User: The target is an SRPBCC domain-containing protein from Paenibacillaceae.

Target sequence: MDVGQQYITSEGVSGEIRVVNQYQNIRLTWKNENWVKSSTLQIRTISNGSDKTTLSFHQENLPDINVREEMKMRWEETLNSLRTFI

Starting minibinder: MELEVKVPLPVPNNIRARAYGVAEKLKKSGKGALRALGRRMKKELRELKEEAGENPEAKRAIVLALAAEAMIFLAEEEEEEEEEEEEEEEQ

A model of the two together, with the target as the first chain:
């Protein structure tokens, strides 16, 4: 992943990679088609000793409370799916 | 408005092998976006293996790479290439 790389999903989500700190975090913009402004999403690892890590999705600039709850459920589902292979 | 979701993940000694397994399963998905995700994950895991080797921090880099790819947003940009690869595989 490279700073400035752009993406568009089949569901109409678009964005751009803004920061890549190797081994620590990635920050990107994330915008649904019908939103006026982009949100910012940061994916981060937080070490919990030598064999555990906490994975954090932190999203800012969401348009309203209903969208916030939808995004929370989406990221919970995404992270739980990732967890199933471990 | 903002939110944060945190999930603790185990990082076992074989996390690299597990991540390859997930990538292979995704490559066999019926959804093109998930297949592209699986191919992307394999590429990133391969690059990390060559650079990081047995570096303790490499395990955290694998988790970060998997999380970024699990968003599925970056994988969607490869759908056109996937269609071409599917045609070649059938031959």
């Amino acid at each position: 992943m490279d700073v400035g790389q752009q993406y568009i999903t089949s569901e109409g989500v678009s964005g751009e990679i803004r920061v890549v700190n190797q081994y620590q975090n990635i920050r990107l913009t994330w915008k649904n088609e019908n939103w006026v402004k982009s949100s910012t999403l940061q994916i981060r690892t937080i070490s919990n000793g030598s064999d555990k890590t906490t994975l954090s999705f932190h999203q800012e600039n969401l348009p309203d409370i209903n969208v916030r709850e939808e995004m929370k459920m989406r990221w919970e589902e995404t992270l739980n799916s990732l967890r199933t292979f471990i | 408005m903002e939110l944060e979701v945190k999930v603790p993940l185990p990082v076992p000694n074989n996390i690299r092998a597990r991540a390859y397994g997930v990538a292979e399963k995704l490559k066999k998905s019926g959804k093109g976006a998930l297949r592209a995700l699986g191919r992307r994950m394999k590429k990133e895991l391969r690059e990390l293996k060559e650079e990081a080797g047995e570096n303790p921090e490499a395990k955290r880099a694998i988790v970060l790479a998997l999380a970024a790819e699990a968003m599925i947003f970056l994988a969607e940009e490869e759908e056109e290439e996937e269609e071409e690869e599917e045609e070649e595989e059938e031959q």

Expert: All structures and binding changes here are predictions, not measurements.

User: The first trial is E4K+V11I+R40H. Binder E4 hydrogen-bonds to target S56, V11 lies against target D51, K52 and T53, and R40 grazes target Q5. Predicted gain, loss or wash?

Expert: A predicted loss. The variant has no reliable pose, so the cause is unclear. The starting sequence remains the working design.

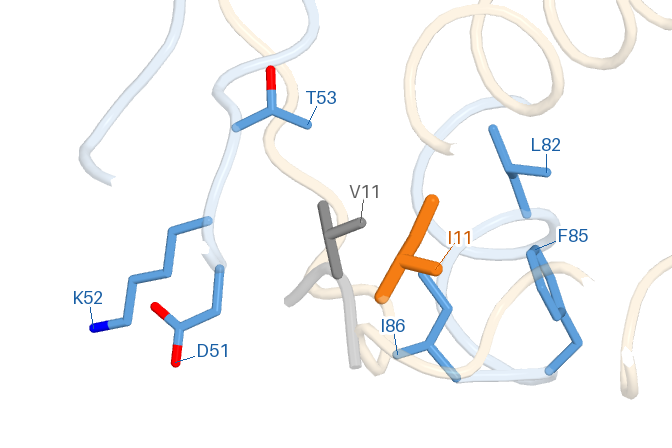
V11I overlaid on the earlier pose near target D51, K52 and T53, with the old side chain gray, the new one orange and target residues blue. The close-ups each come from a single predicted structure, whose polar contacts are dashed; only those that persist from model to model count as bonds in the text.

User: Binder L3 contacts target L62, R68, M71 and K72, while L64 sits against target residues including I26 and I43. Does L3M+L64F improve the modelled fit?

Expert: No, predicted binding worsens, and the pose is uncertain. Phenylalanine may crowd its site, but neither replacement is tested alone.

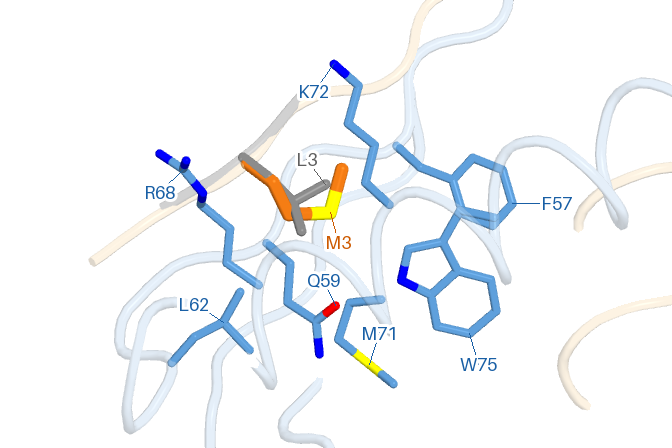
L3M near target L62, R68, M71 and K72.

User: Binder E2 lies beside target E60, and the backbones of L3 and L9 pair with target Q59 and T53. Should E2Y+L3E+L9P help or hurt?

Expert: It is predicted to hurt badly, with no dependable pose. Proline lacks a backbone NH and may disrupt strand pairing.

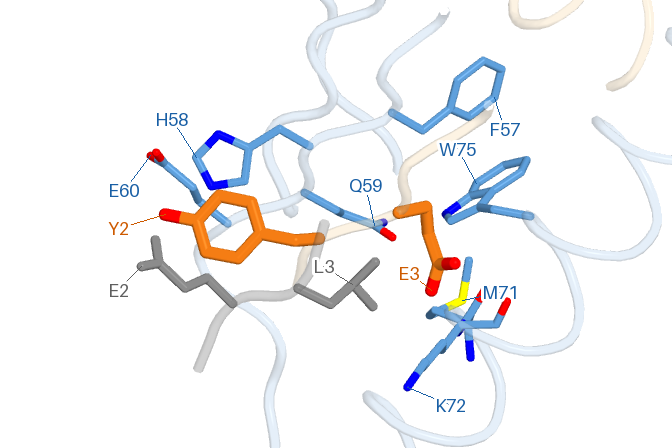
L3E and E2Y overlaid on the earlier pose near target H58, Q59 and E60.

User: Binder E57 brushes target Y23, A67 contacts target L55 and F57, and A68 touches target M1. Is E57Q+A67G+A68M expected to outperform the working design?

Expert: Yes, by a wide predicted margin, and it becomes the working design. Binder M68 reaches target I26 and L28, Q57 rests on target Y23, and G67 makes only light contact. Methionine plausibly fills hydrophobic space that alanine leaves empty, though the credit is shared.

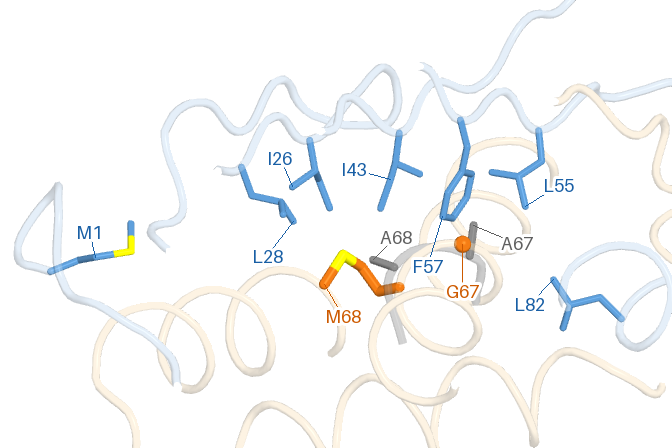
A68M and A67G near target I26, L28, L55 and F57.

User: Binder E2 hydrogen-bonds to target H58 beside E60, V22 has no steady contact, and E78 lies against target E11. Would E2F+V22L+E78Y hurt?

Expert: No, it is predicted to help, and all three carry forward. Binder F2 lies on target H58 and E60, and L22 reaches target F85. Binder Y78 contacts target V13, W30, M71 and R74 and hydrogen-bonds to N32. Added packing and less acid-to-acid repulsion probably both contribute.

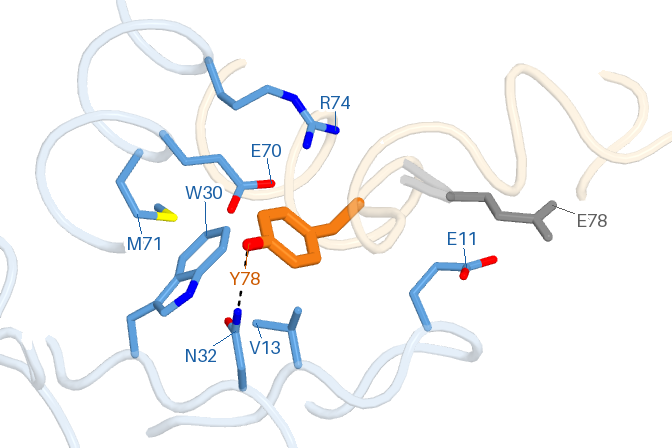
E78Y near target V13, W30, N32 and R74.

User: Binder A75 nestles against target V13 and W30, E76 touches target T9, and E80 skims target N34. Is weaker binding predicted for A75I+E76K+E80D?

Expert: Yes, much weaker binding is predicted. Binder I75 loses the contact with target V13 and the backbone hydrogen bond to T9, while K76 and D80 find no steady partners. Isoleucine may be too bulky here.

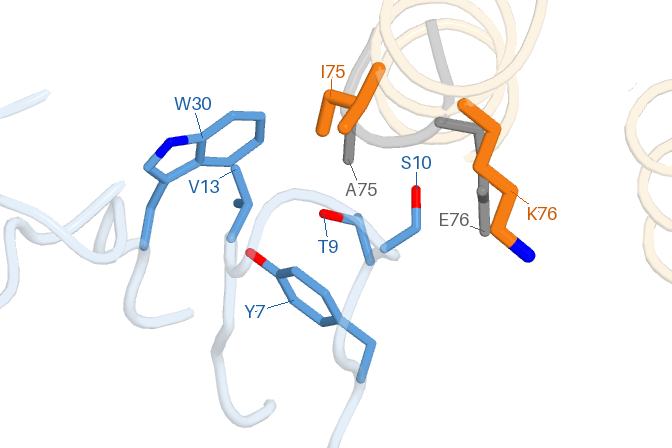
A75I and E76K near target T9, V13 and W30.

User: Binder P8 lightly touches target K52, T53, T54 and R83, and Q57 rests on target Y23. Quick check on P8D+Q57W: gain, loss or wash?

Expert: A computed loss. Binder D8 hydrogen-bonds to target T54 and W57 keeps the Y23 contact, so the local contacts don't explain it.

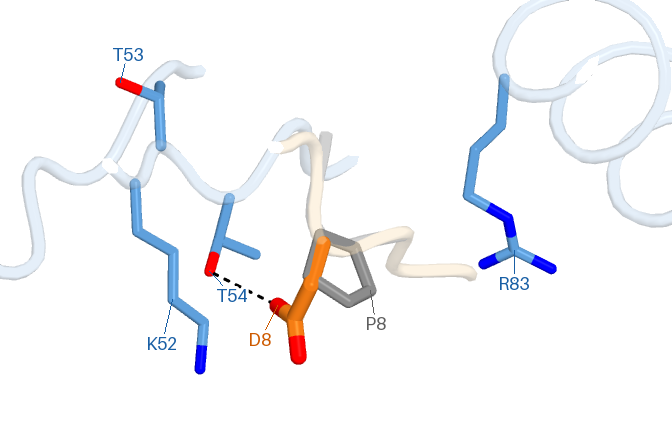
P8D near target K52, T53, T54 and R83.

User: Binder L9 contacts target L55 and R83, M71 sits among target Y7, L28, W30, I43 and W75, and E76 touches target T9. Does L9H+M71V+E76R improve complementarity?

Expert: No, predicted binding falls sharply, and the pose shifts. Binder H9 moves toward target S50 through T53, V71 loses target Y7, L28 and I43, and R76 has no steady partner. New hydrogen bonds from H9 apparently cannot offset the lost hydrophobic packing.

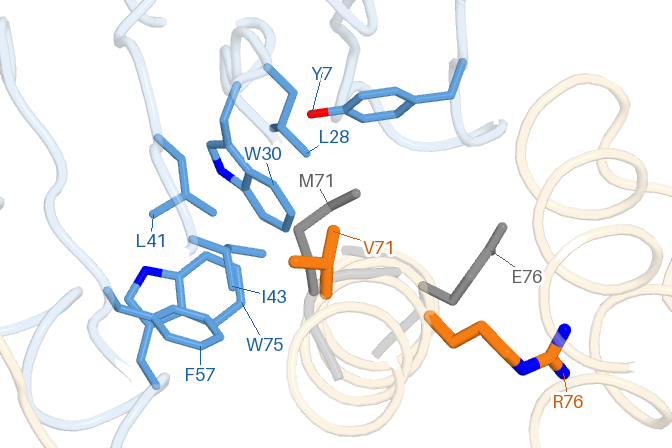
M71V and E76R with target Y7, L28, W30 and I43.

User: Binder V5 lies against target K72, W75, E76 and L79, and A19 grazes target I86. Does V5Y+A19Y help or hurt?

Expert: It hurts greatly in the prediction. Binder Y5 keeps its backbone pairing but loses target K72, and Y19 makes no lasting contact. A ring may be too large at position 5.

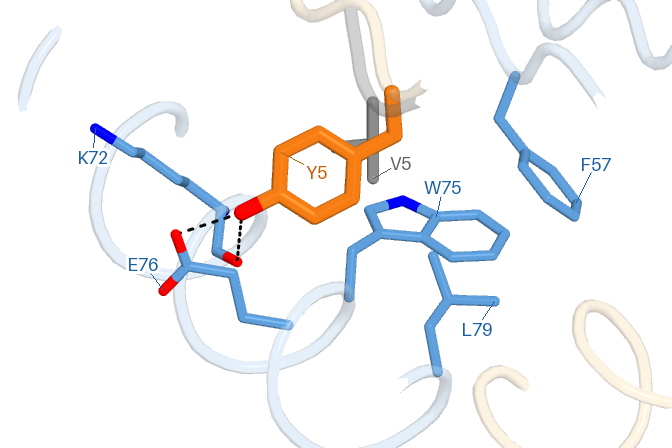
V5Y near target K72, W75, E76 and L79.

User: Binder L3 contacts target L62, M71 and W75 among others, K6 lies on target T54 and S56, and M71 occupies its hydrophobic pocket. Does L3W+K6H+M71T beat the working design?

Expert: No, it is predicted to underperform. Binder W3 adds target L41 and F57, and H6 hydrogen-bonds to target S56, but T71 retains only target W30 and W75. As with valine, a shorter side chain probably underfills that pocket.

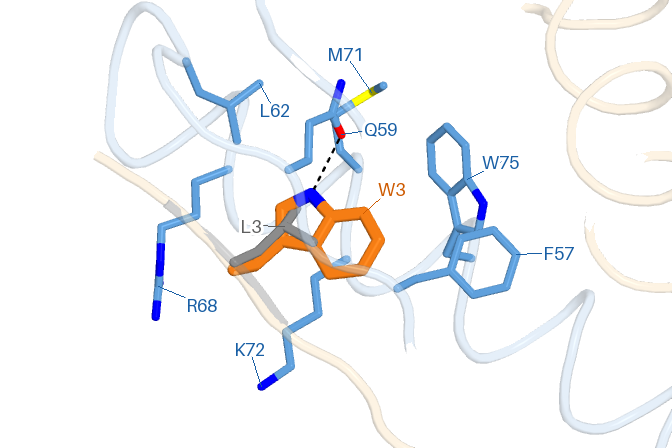
L3W near target F57, Q59, M71 and W75.

User: Binder E4 brushes target S56 and H58, R60 hydrogen-bonds to target Y23, T45 and S47, and A75 contacts target V13 and W30. Would E4S+R60Y+A75L hurt?

Expert: Yes, it is predicted to hurt severely, and no trustworthy pose emerges. Losing arginine's hydrogen bonds or crowding position 75 could be responsible.

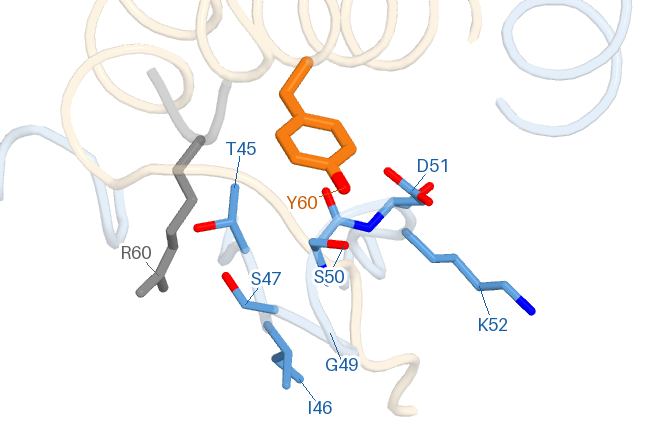
R60Y overlaid on the earlier pose near target T45, I46 and S47.

User: Binder L74 sits against target W30, R74 and W75, and E79 just reaches target R74. Is L74Y+E79D expected to bind less well?

Expert: Yes, weaker binding is predicted. Binder Y74 loses both target tryptophans, and D79 has no steady contact. Leucine likely fits that site more closely than a polar ring.

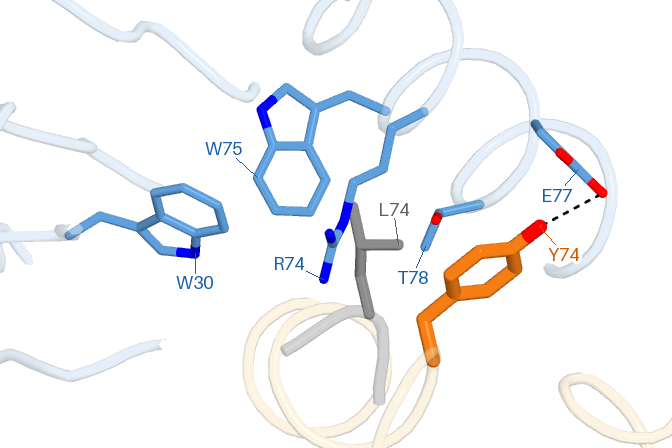
L74Y near target W30, R74 and W75.

User: Binder V5 contacts target K72, W75, E76 and L79, and V7 contacts target L79 and R83. Is V5M+V7L a gain, loss or wash?

Expert: A large predicted loss. Backbone pairing survives and binder L7 keeps its partners, but M5 packs only against target E76. Together with the tyrosine result, this suggests that compact, strand-favoring valine suits position 5.

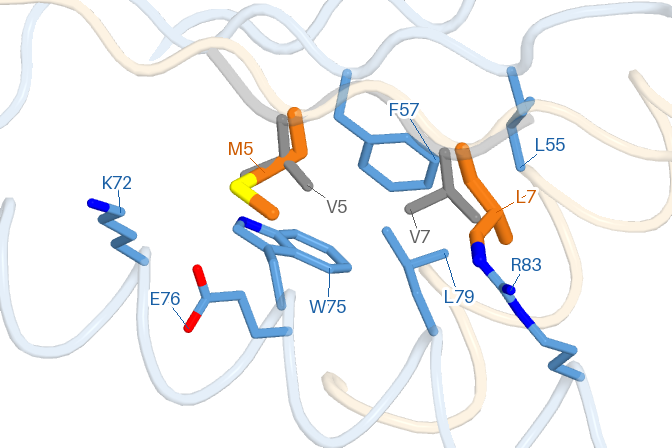
V5M and V7L near target W75, E76, L79 and R83.

User: Binder M1 pairs with the backbone of target N61 and L62, L3 reaches target M71 and W75, and E76 touches target T9. Does M1N+L3P+E76A improve the fit?

Expert: No, computed binding worsens. Binder N1 loses that pairing, P3 loses target M71 and W75, and A76 makes only glancing contact. The start of the binder's strand may be less well anchored.

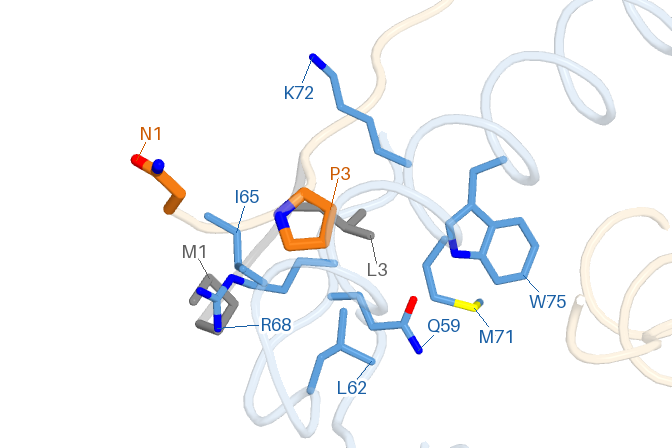
L3P and M1N near target Q59, L62, I65 and R68.

User: Binder L3 contacts target Q59, L62, R68, M71, K72 and W75, while I72 has no steady partner. Does L3A+I72E help or hurt?

Expert: It helps in the prediction and becomes the working design. Binder A3 keeps its backbone pairing with target Q59 but packs only against K72, and E72 grazes target M1. The contacts don't explain the gain, which could come from either replacement.

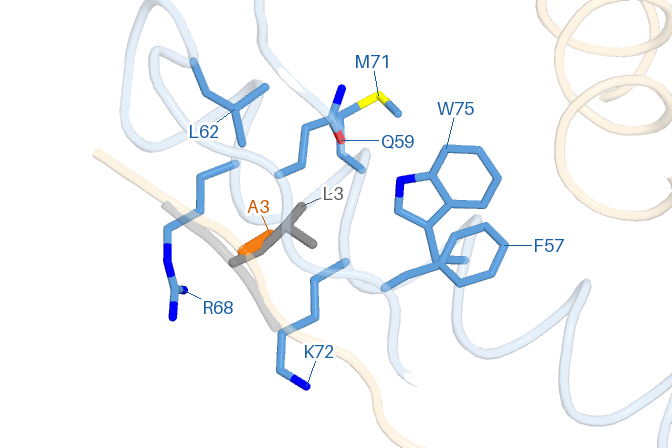
L3A near target Q59, M71, K72 and W75.

User: Binder F2 lies on target H58 and E60, G21 brushes target F85, and E77 makes a backbone hydrogen bond with target R74. Is F2S+G21K+E77K an improvement?

Expert: No, it is predicted to do worse. Binder K21 reaches target F85, but S2 loses target H58 and K77 loses the hydrogen bond. Lost ring packing or a positive charge near target R74 may be the cost.

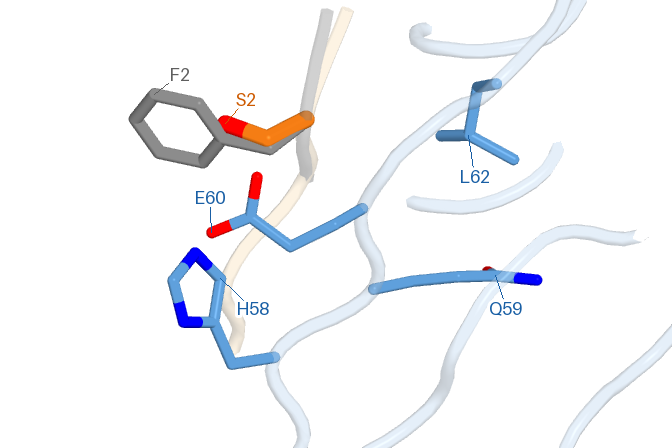
F2S near target H58 and E60.

User: Binder M1 contacts target D64, I65 and R68, K6 sits near target R44, and P8 skims target T53, T54 and R83. Would M1N+K6E+P8E hurt?

Expert: Yes, it is predicted to hurt. Binder E6 hydrogen-bonds to target S56 and E8 forms a salt bridge with target K52, but N1 again loses its backbone pairing, which may outweigh both.

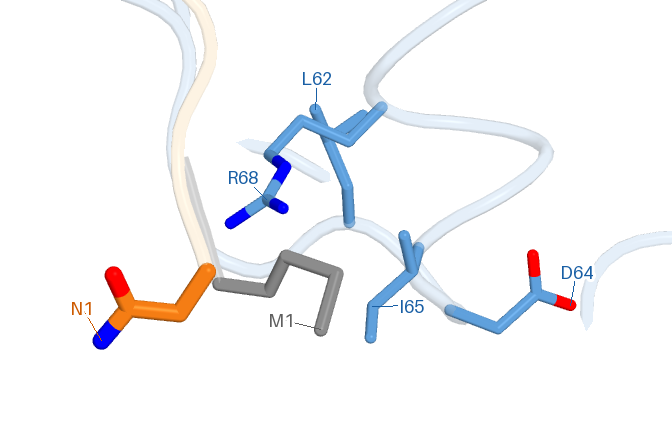
M1N near target L62, D64, I65 and R68.

User: Binder Y78 contacts target V13, M71 and R74 and hydrogen-bonds to N32 and E70, while E79 lies against target E11. Is Y78G+E79Q predicted to bind less well than the working design?

Expert: Yes, far weaker binding is predicted. Binder G78 merely brushes target E11, and Q79 has no steady contact. Removing the ring and putting glycine in a helix likely costs more than relieving charge repulsion gains.

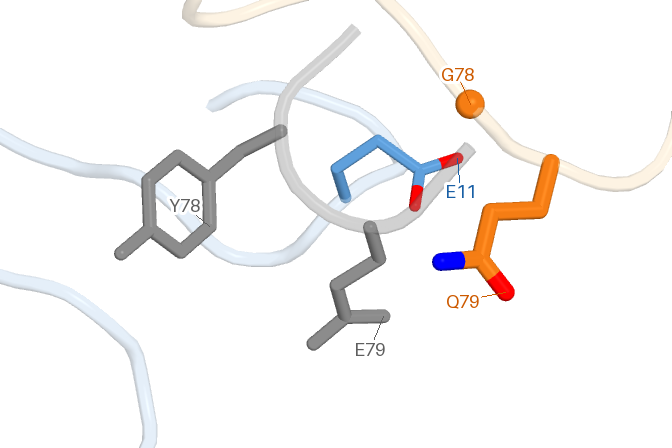
Y78G and E79Q near target E11, with the old binder overlaid on the new pose.

User: Which design is best overall, and what does this target want?

Expert: The best carries E2F+L3A+V22L+E57Q+A67G+A68M+I72E+E78Y. It is predicted to bind far better than the start, with a confidently modelled interface.

Final sequence: MFAEVKVPLPVPNNIRARAYGLAEKLKKSGKGALRALGRRMKKELRELKEEAGENPQAKRAIVLALGMEAMEFLAEEYEEEEEEEEEEEEQ

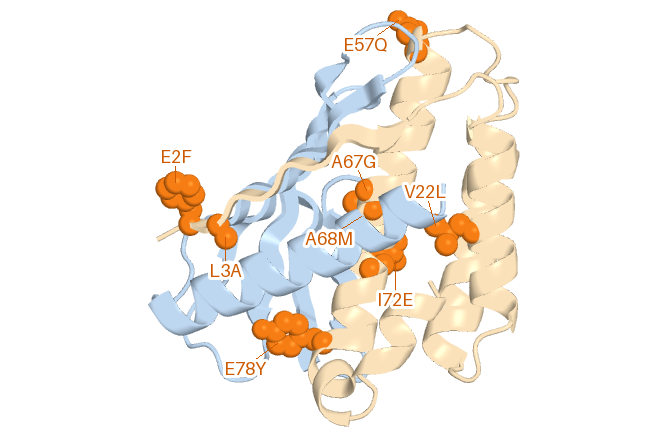
The final complex, with the target pale blue, the binder pale orange and side chains that differ from the start as orange spheres.

Every trial combines replacements, so preferences at single positions are inferences. The predictions favor a binder strand whose odd positions from 1 to 11 pair with the target backbone between L62 and D51. That strand does best with methionine at 1, a ring at 2, compact valine at 5 and leucine at 9, while alanine suffices at 3.

On the binder's long helix, they favor hydrophobic L64, M68, M71 and L74 against the surface formed by target I26, L28, W30, I43 and W75. They also favor R60 for hydrogen bonds to target Y23 and T45, a small residue at 75, and tyrosine at 78 beside target N32 and R74.

They disfavor proline at binder positions 3 and 9, asparagine at 1, extra bulk at 5, 74 or 75, and shorter side chains at 71 or 78.